Our target is a rhodanese-like domain-containing protein from bacteria, and the chain we work with may be one domain of it. Here is its sequence: MGDQKLLEDLISLNKTDFAQLVIAEKEAKKLKNCTFVDFRDKAKFNKHHVKDANHVDYSDMFSKPMMEELNKSNSLVIIHDVPEVAGVIAATLKLMAYPDIYILQ

The site we care about has three parts. There is a loop from Tyr58 to Ser63, running into a helix that carries Lys64 and Met67. Next to it is a second helix, with Val85, Val88, Thr92, Leu95 and Met96. At the edge sits the start of the chain, with Asp3, Lys5, Leu6 and Asp9. So it is a largely greasy surface with polar backbone and a few charges around it.

The binder is a nanobody, and we start from this one: QVQLQESGGGLVEAGGSLRLSCLGSGLISRILAVGWFRQAPGKEREFVASIQLRDDSTNYADSVKGRFTISRDNAKNTVYLQMSSLKPEDTAVYYCAGLLEPPPVVWGQGTQVTVSS

A model of the two together, with the target as the first chain:
Amino acid sequence: MGDQKLLEDLISLNKTDFAQLVIAEKEAKKLKNCTFVDFRDKAKFNKHHVKDANHVDYSDMFSKPMMEELNKSNSLVIIHDVPEVAGVIAATLKLMAYPDIYILQ
Amino acid sequence: QVQLQESGGGLVEAGGSLRLSCLGSGLISRILAVGWFRQAPGKEREFVASIQLRDDSTNYADSVKGRFTISRDNAKNTVYLQMSSLKPEDTAVYYCAGLLEPPPVVWGQGTQVTVSS
């Protein structure tokens, strides 16, 4: 099936490109015009999050307001609890012509 | 669990029109939004248009604004991309993608659109 092949391709990308996108918070804070984008549940974000991080609801990832807001930055650092999900989000944002994409370790 | 299938691609002359369909099947209640993407030979896949299923709000890439319209038919579980005023630059494989709750994103297999001059 085509869906299964595309999923397998995304998993392969995650194994290779995902590791190359991972950045430590210390190094991420050295990036100029960088935005931390937290895709975790809002409740987790409200309990604790990286200083000045933007919370983004996953359901809004294709929306016009979110695309306009996130394209104001030179780099985006993606935050999620599940590495596979963080990888899928990062790969998807790269297809949407966003700036440099990283995943917070 | 969720499958997407594109259809409606083909060969069309410049200035012409095509309507692409993205049919959802399986656990389609998981789908929050649908996007269209395209990939021309030798180029990276790029965003074309999207629709949020909760309120029908839409988003378009600058290159297609005014020429393409995304819409849906909830009864048929189908999202459409109406393409008008087609240019050779629109030649690509077109993919639909679904944002799922919970993740991941699901992709269709693609449908070829070829615009001849």
């Amino acid at each position: 099936m085509g869906d299964q092949k595309l999923l397998e391709d995304l998993i392969s990308l995650n194994k290779t490109d995902f590791a190359q996108l991972v950045i430590a918070e210390k190094e991420a804070k050295k990036l100029k015009n960088c935005t931390f984008v937290d895709f975790r549940d809002k409740a987790k974000f409200n309990k604790h999050h990286v200083k000045d991080a933007n919370h983004v609801d996953y359901s809004d990832m294709f929306s016009k307001p979110m695309m306009e807001e996130l394209n104001k930055s030179n780099s985006l650092v993606i935050i999620h609890d599940v590495p596979e999900v963080a990888g899928v989000i990062a790969a998807t944002l790269k297809l949407m012509a966003y700036p440099d994409i990283y995943i917070l370790q | 669990q969720v499958q997407l299938q594109e259809s409606g691609g083909g060969l069309v002359e410049a200035g012409g029109s095509l309507r692409l369909s993205c049919l959802g099947s399986g656990l389609i209640s998981r789908i929050l939004a649908v996007g269209w993407f395209r990939q021309a030979p030798g180029k990276e896949r790029e965003f074309v248009a999207s629709i949020q299923l909760r309120d029908d709000s839409t988003n378009y890439a600058d290159s297609v604004k005014g020429r393409f319209t995304i819409s849906r038919d909830n009864a048929k579980n189908t999202v459409y991309l109406q393409m008008s005023s087609l240019k050779p630059e629109d030649t690509a494989v077109y993919y639909c993608a679904g944002l799922l709750e919970p993740p991941p994103v699901v992709w269709g297999q693609g449908t070829q659109v070829t615009v001849s001059s």

Residue numbers simply count along each chain; they are not an antibody numbering scheme. In the starting model, the binder's CDR1 residue Leu32 rests on the target's Ser59. In CDR2, Ser50 and Asn59 hydrogen-bond to the backbone of Phe62, and Gln52 to that of Ser59. In CDR3, Leu99 covers Tyr58, Met61 and Phe62, while Pro103, Pro104 and Val105 face the second helix.

Keep in mind that nothing here is measured: the structures are modelled, and each verdict of better or worse is computed from them, not read from an assay. Every mutant is built on the best design so far, and replaces it only if it is predicted to do better.

The first mutant is Leu99 to Val, in CDR3. Taken on its own, this mutation appears to be binding-neutral, by prediction. Leu99 lies against the target's Tyr58, Met61 and Phe62; Val99 keeps Tyr58 and Phe62 and gives up Met61. Both side chains are greasy, which probably explains why the shorter one gets by. The starting design stays in place.

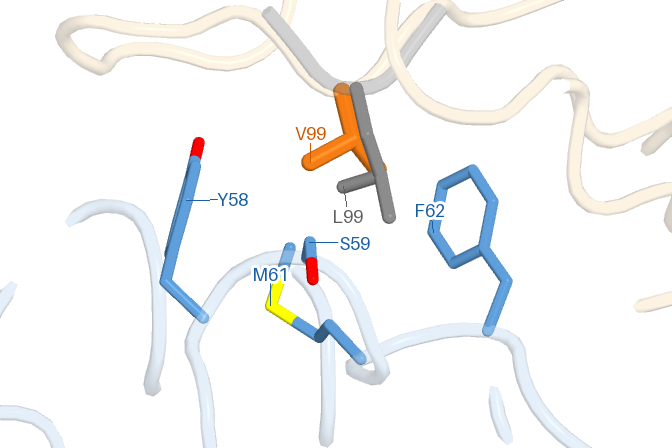
Leu99 to Val, with the old side chain in gray, the new one in orange, and the target's Tyr58, Ser59, Met61 and Phe62 in blue. These views use one predicted model apiece and draw its polar contacts as dashes; the text counts only contacts that most of the models share.

The next mutant carries two mutations, Leu99 to Phe and Leu100 to Phe. Note that, together, they are predicted to weaken affinity for the target. Phe99 now sits on Phe62 and Thr92, without Tyr58 or Met61, and residue 100 only grazes Tyr58, as before. The whole pose shifts, and the binder's Ser50 loses its hydrogen bond to the Phe62 backbone. Two larger aromatic rings may be too much for this spot, but we can't say which one matters. Neither is kept.

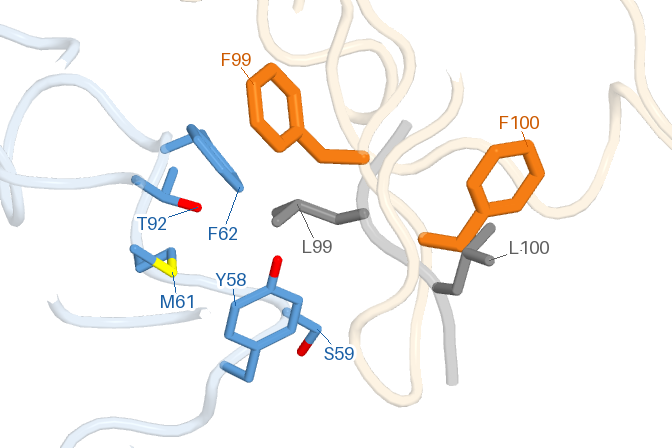
Leu99 to Phe and Leu100 to Phe, near the target's Tyr58, Ser59, Met61, Phe62 and Thr92.

Now Pro104 to Gly, further along CDR3. As for this mutation, the binder ends up binding better, according to the prediction. Pro104 leans on the target's Val88. Gly104 gives that up, but its backbone hydrogen-bonds to Tyr58, and the binder's Leu32 now reaches Tyr58 too. Glycine is the smallest and most flexible residue, and that likely helps the loop settle here. Gly104 is carried forward, so this is the best design so far.

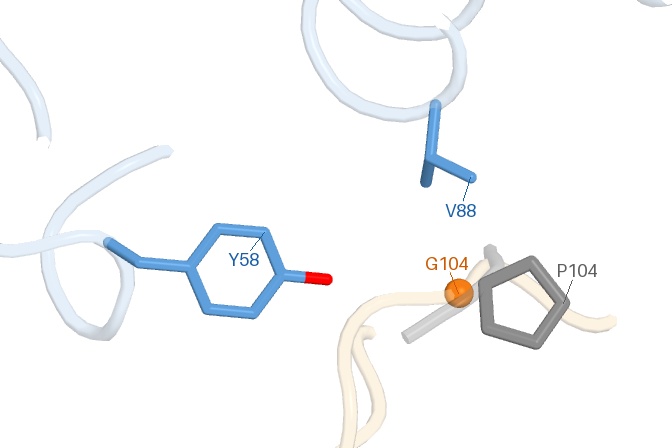
Pro104 to Gly, with the target's Tyr58 and Val88.

Next door is Val105 to Lys. If the binder undergoes this mutation, its complex with the target is expected to form far less readily. In the best design so far, Val105 sits against Thr92 on the target's second helix. For Lys105 the model doesn't settle on a trustworthy position, so we have no new contacts to read. A plausible reason is that a long, charged side chain fits poorly where a small, uncharged one was. Val105 stays.

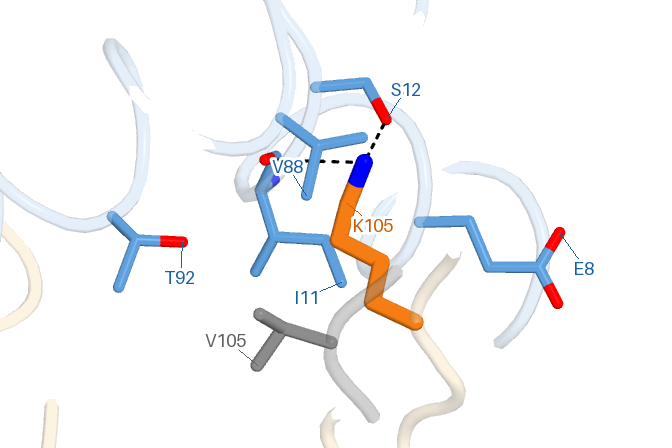
Val105 to Lys, with the target's Glu8, Ile11, Ser12, Val88 and Thr92.

Then Leu100 to His. The affinity of this variant is estimated to be close to that of the best design so far. Residue 100 hydrogen-bonds to the target's Tyr58 through its backbone, and it does so with either side chain. The binder's Gln52 also picks up some packing on Ser63. Since the contact here is made by backbone, the side chain probably has little say. The mutation isn't carried forward.

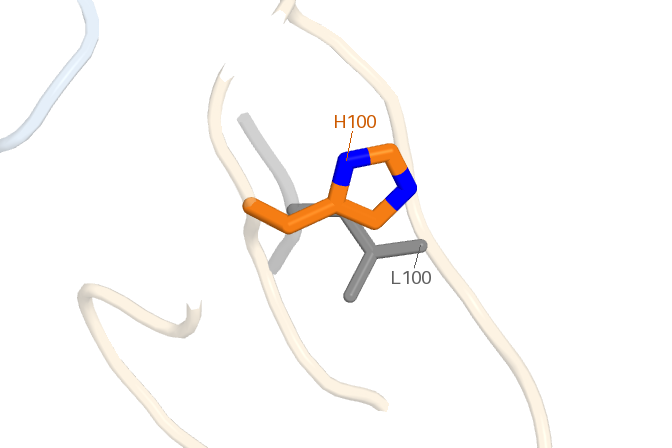
Leu100 to His, where no target residue is close enough to the side chain to be drawn.

Back to position 104, with Gly104 to Phe. Taken on its own, this mutation appears to strongly disfavor binding in the prediction. The backbone hydrogen bond to the target's Tyr58 survives. Around it, Pro102 moves onto Tyr58 and Val85, and Pro103 trades Tyr58 for Val88. So that hydrogen bond isn't enough by itself, and the likely problem is the bulk of the ring. Gly104 stays.

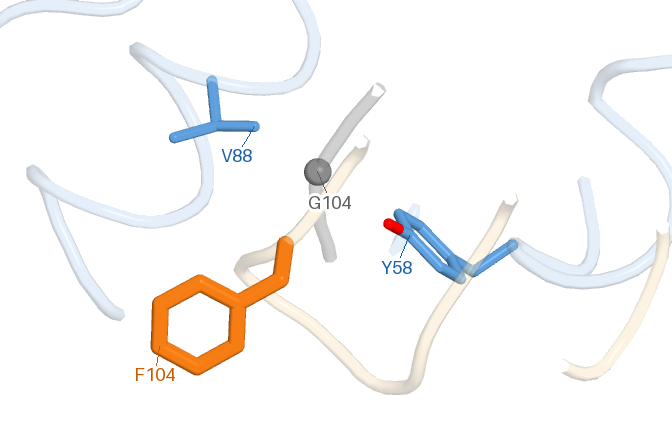
Gly104 to Phe, with the target's Tyr58 and Val88.

Over in CDR2, we have Thr58 to Phe. Note that this one is predicted to weaken affinity for the target. Thr58 hardly meets the target at all, with only a light touch on Lys64, and Phe58 finds no lasting contact. Meanwhile its neighbor Asn59 loses the hydrogen bond to the Phe62 backbone. A large greasy ring with nothing to rest on may be disturbing that neighbor. Thr58 is retained.

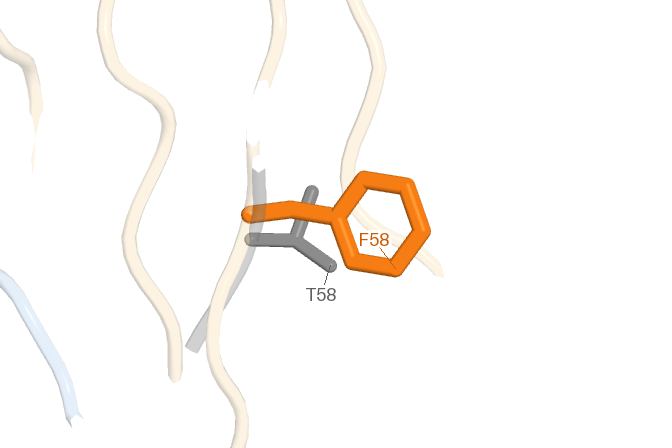
Thr58 to Phe, at a position with no target residue close enough to be drawn.

Position 104 again, this time Gly104 to Ile. As for this mutation, the binder ends up binding far worse, as modelled. Ile104 also keeps the backbone hydrogen bond to the target's Tyr58, but Asn59, across in CDR2, loses its bond to the Phe62 backbone. Ile isn't aromatic, so what it shares with Phe is being greasy and much bigger than glycine. Size remains the simplest explanation, and Gly104 stays.

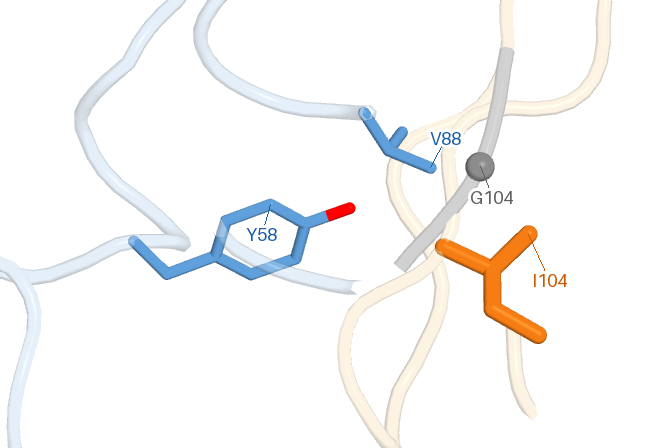
Gly104 to Ile, with the target's Tyr58 and Val88.

Another double mutant: Asn59 to Ser, with Leu99 to Ala. If the binder undergoes both, its complex with the target is expected to form far less readily. Asn59 hydrogen-bonds to the backbone of Phe62 and Ser63 and packs on Ser63 and Lys64; Ser59 has no steady contact. Leu99 covers Tyr58, Ser59, Met61 and Phe62; Ala99 keeps only Phe62. The pose shifts, and Ser50 loses its bond to the Phe62 backbone. Both replacements are shorter and probably can't reach, but the two losses can't be separated. Both original residues stay.

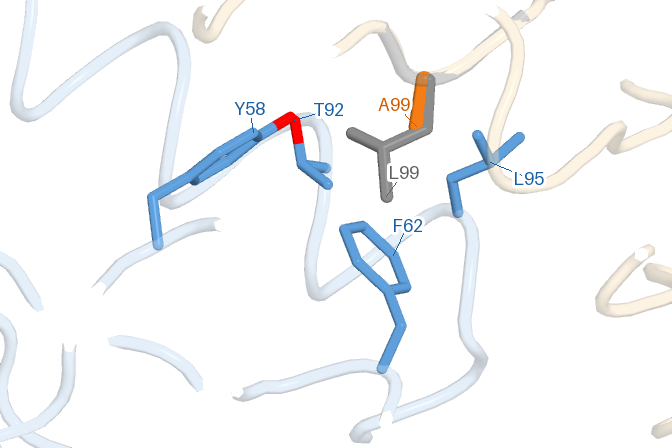
Leu99 to Ala from the double mutant, with the old binder laid onto the new pose and the target's Tyr58, Phe62, Thr92 and Leu95.

In CDR1, Ala33 to Val. This variant's affinity for the target is estimated to be far lower than that of the best design so far. Ala33 packs on Phe62, and Val33 packs on both Phe62 and Ser59, so locally there is more contact. But Asn59 drops its hydrogen bond to the Phe62 backbone. The extra bulk may crowd a tight spot, though the contacts don't fully account for so large a drop. Ala33 stays.

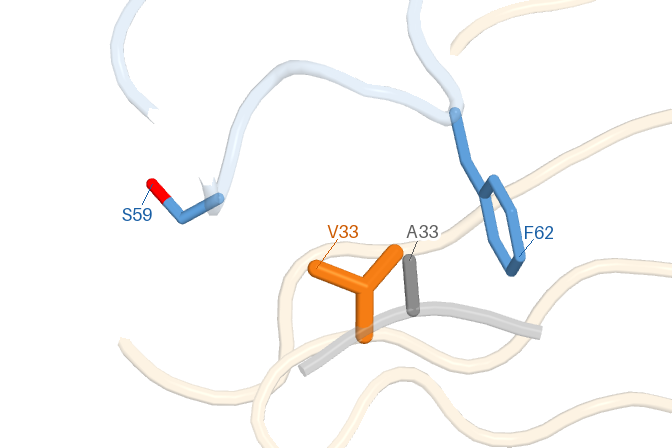
Ala33 to Val, with the target's Ser59 and Phe62.

Next is Asn59 to Glu. Taken on its own, this mutation appears to disfavor binding, again by prediction. Asn59 loses both of its hydrogen bonds, to the backbone of Phe62 and of Ser63, and Glu59 is left packing on Lys64. You might expect a negative charge to enjoy a lysine, but the model shows no salt bridge between them. The lost hydrogen bonds are the likely cost. Asn59 stays.

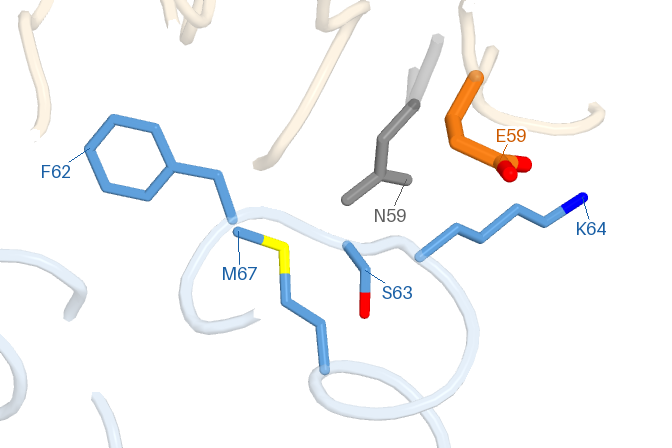
Asn59 to Glu, with the target's Phe62, Ser63, Lys64 and Met67.

Now a pair: Asn59 to Asp and Pro103 to Arg. Note that, together, they are predicted to weaken affinity for the target by a wide margin. Asp59 also loses the two backbone hydrogen bonds and keeps only Lys64. Arg103 still packs on Val85 but leaves Tyr58. The pose shifts, and the binder's Asp62 gains a salt bridge with the target's Lys64, which evidently doesn't make up the difference. Each mutation gives up contacts, so neither can be blamed alone. Neither is carried forward.

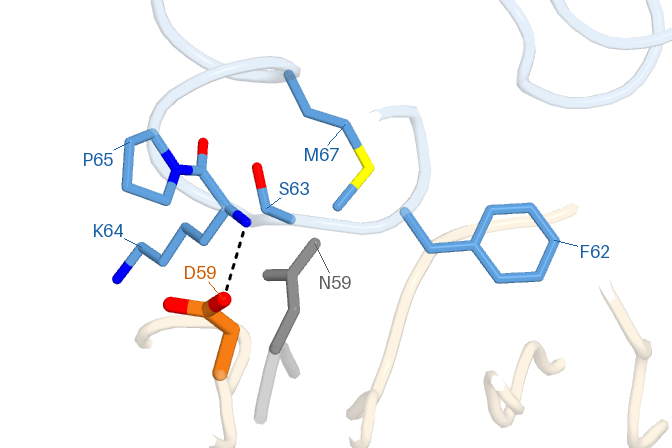
Asn59 to Asp from the double mutant, with the target's Phe62, Ser63, Lys64, Pro65 and Met67.

Position 105 returns, with Val105 to Thr. As for this mutation, the binder ends up binding better, in the model's estimate. Val105 only packs on the target's Thr92, whereas Thr105 hydrogen-bonds to it. The binder's own Ala97 also comes to rest on Phe62. Thr is about the size of Val but brings a hydroxyl, which plausibly suits a polar partner. Thr105 is carried forward alongside Gly104, and that is our best design so far.

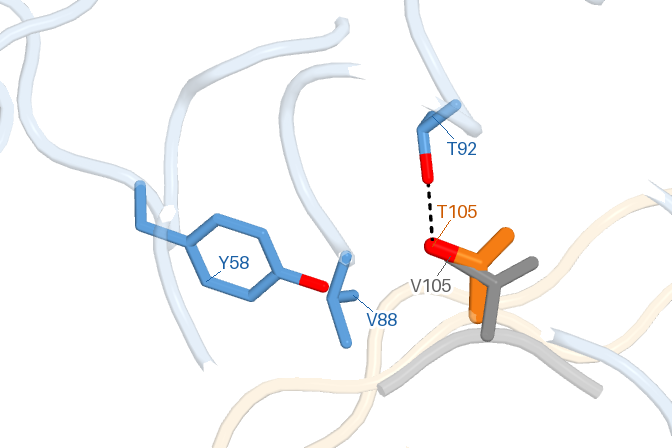
Val105 to Thr, with the target's Tyr58, Val88 and Thr92.

The same position again, Thr105 to Phe. If the binder undergoes this mutation, its complex with the target is expected to form far less readily. Phe105 packs on Phe62 and Thr92, but the hydrogen bond to Thr92 is gone. So are Asn59's bond to the Phe62 backbone and the binder's Ala97 packing on Phe62. Phe is larger and has no hydroxyl, and either could be the trouble. Thr105 stays.

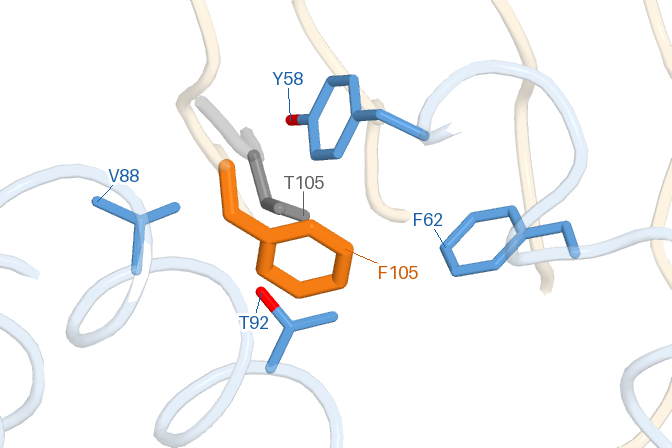
Thr105 to Phe, with the target's Tyr58, Phe62, Val88 and Thr92.

In CDR1, Leu32 to Phe. This variant's affinity for the target is estimated to be far lower than that of the best design so far. Leu32 packs on Ser59; Phe32 packs on Ser59 and Tyr58. Yet the pose shifts: Leu99 comes off Tyr58, and the binder's Ala97 comes off Phe62. The wider, stiffer ring may be forcing that rearrangement. Leu32 stays.

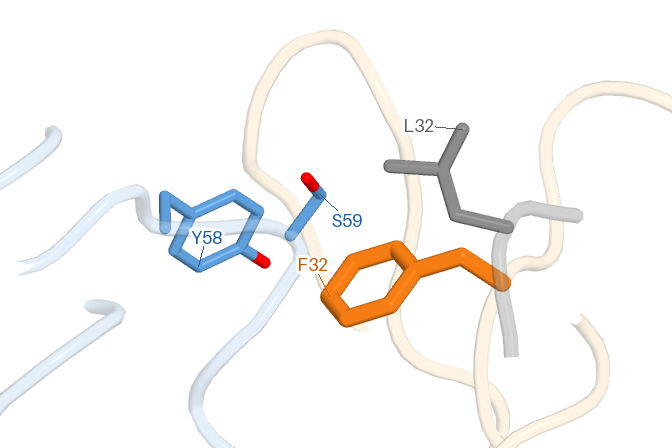
Leu32 to Phe, with the target's Tyr58 and Ser59.

In CDR2, Ser50 to Asn. Taken on its own, this mutation appears to strongly disfavor binding, as predicted. Ser50 packs on Phe62 and hydrogen-bonds to its backbone. Asn50 makes only glancing contact with Phe62 and Met96. The pose shifts, and Gln52 loses its bond to the Ser59 backbone. Asn is polar too, so the likelier issue is its larger size. Ser50 stays.

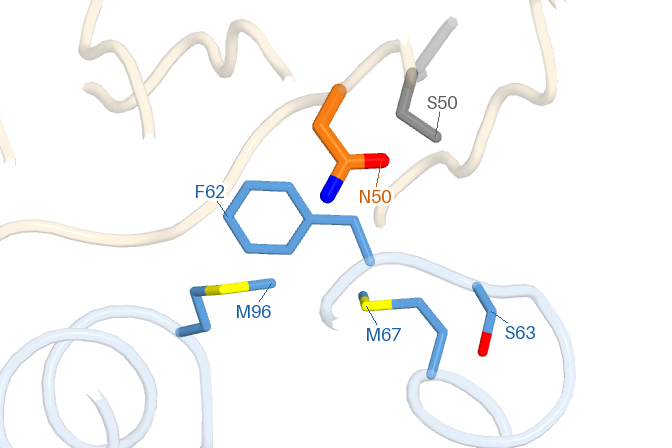
Ser50 to Asn, with the target's Phe62, Ser63, Met67 and Met96.

Close by, Gln52 to Lys. Note that it is predicted to weaken affinity for the target. Gln52 hydrogen-bonds to the Ser59 backbone and to Asp60. Lys52 swaps these for a salt bridge with Asp60, opposite charges meeting as you'd expect. But the Ser59 bond is lost, and Asn59 shifts its own bond from the Phe62 backbone to that of Lys64. The new salt bridge probably doesn't repay those losses. Gln52 stays.

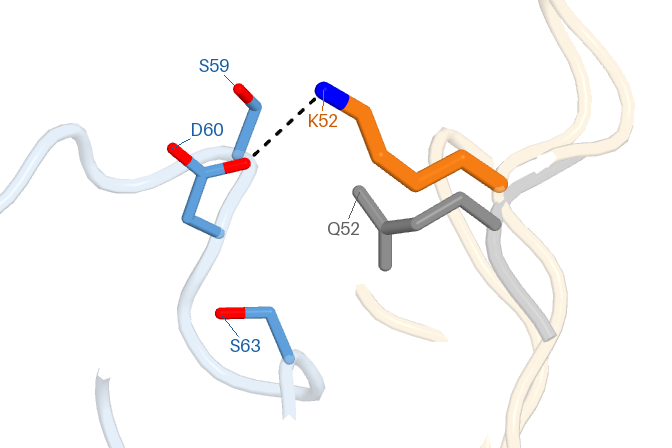
Gln52 to Lys, with the target's Ser59, Asp60 and Ser63.

Next, two together: Leu32 to Met and Thr105 to Ser. As for this pair, the binder ends up binding better, by prediction. Met32 still packs on Ser59. Ser105 keeps the hydrogen bond to Thr92 and packs on it as well. Elsewhere, the binder's Val93 reaches Asp3, and Trp107 reaches Met96. Ser keeps the hydroxyl in a smaller side chain, which fits what we know of position 105, but the gain can't be assigned to either mutation. Both are carried forward, giving the best design so far.

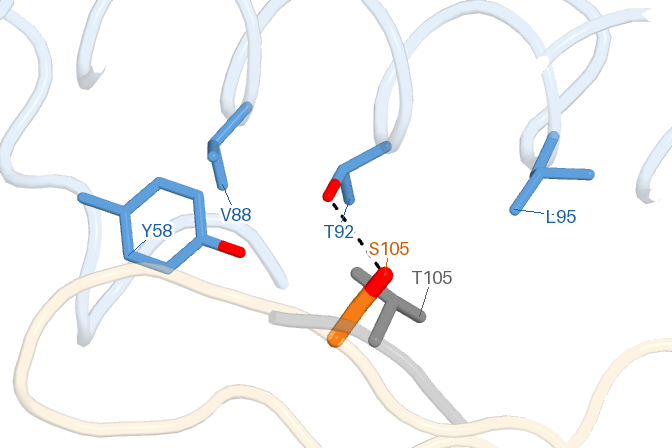
Thr105 to Ser from the double mutant, with the target's Tyr58, Val88, Thr92 and Leu95.

And then Pro103 to Val. If the binder undergoes this mutation, its complex with the target is expected to form less readily. Pro103 packs on Tyr58 and Val85, and Val103 keeps both and adds Val88. But the pose shifts, and at the far edge Arg45 loses its salt bridge with Asp9 and its packing on Leu6, while Gln39 lets go of Lys5. Losing that charge pair is a likely part of the cost. Pro103 stays.

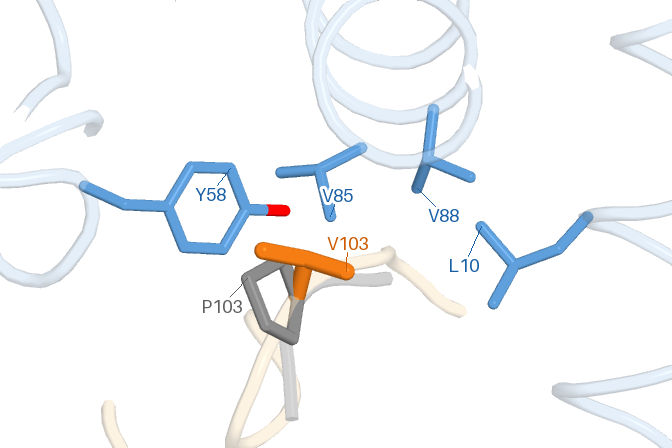
Pro103 to Val, with the old binder laid onto the new pose and the target's Leu10, Tyr58, Val85 and Val88.

That was the last mutant, so the overall best is the design with Met32, Gly104 and Ser105. It is predicted to bind far better than the starting nanobody, and its modelled interface is a confident one. Its sequence is: QVQLQESGGGLVEAGGSLRLSCLGSGLISRIMAVGWFRQAPGKEREFVASIQLRDDSTNYADSVKGRFTISRDNAKNTVYLQMSSLKPEDTAVYYCAGLLEPPGSVWGQGTQVTVSS

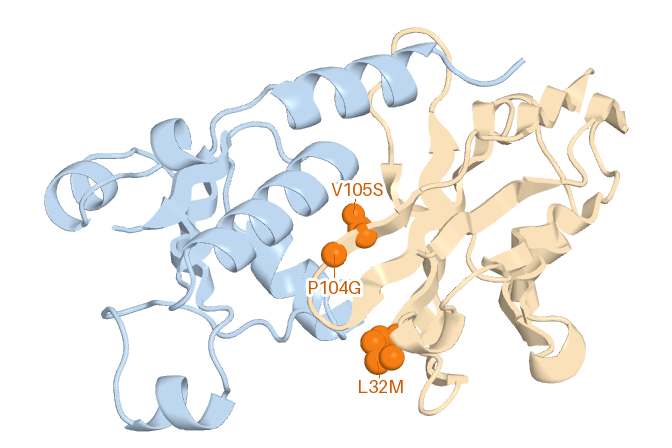
The whole final complex, target in pale blue and binder in pale orange, with the side chains that differ from the start, Met32, Gly104 and Ser105, as orange spheres.

So what does this target want from a binder? The predictions favor a snug, mostly uncharged surface that respects the Tyr58 to Lys64 stretch. Position 59 wants Asn, whose side chain bonds to the Phe62 backbone; Glu does worse alone, and Ser and Asp fail only in pairs, so their verdict is less certain. Ser50 and Gln52 do similar work on that backbone, and the single replacements tried there, Asn and Lys, both cost affinity in the model.

In CDR3, position 99 wants a mid-sized greasy side chain: Leu or Val serves, while Phe and Ala appear only in losing pairs. Position 104 wants glycine, and bulk there is heavily penalized. Position 105 wants a small side chain with a hydroxyl to meet Thr92, not Lys or Phe. Pro103 is best left alone, as far as we can tell. In CDR1, keep Ala33 small, and give position 32 a flexible greasy chain, Leu or perhaps Met, rather than Phe.

At the edge, Arg45 pairing with Asp9 looks worth protecting. And the broader caution is this: several losing mutants gain a contact or even a salt bridge. What they tend to lose is the hydrogen bonding along the loop, or the pose itself, so the predictions favor guarding those before adding anything new.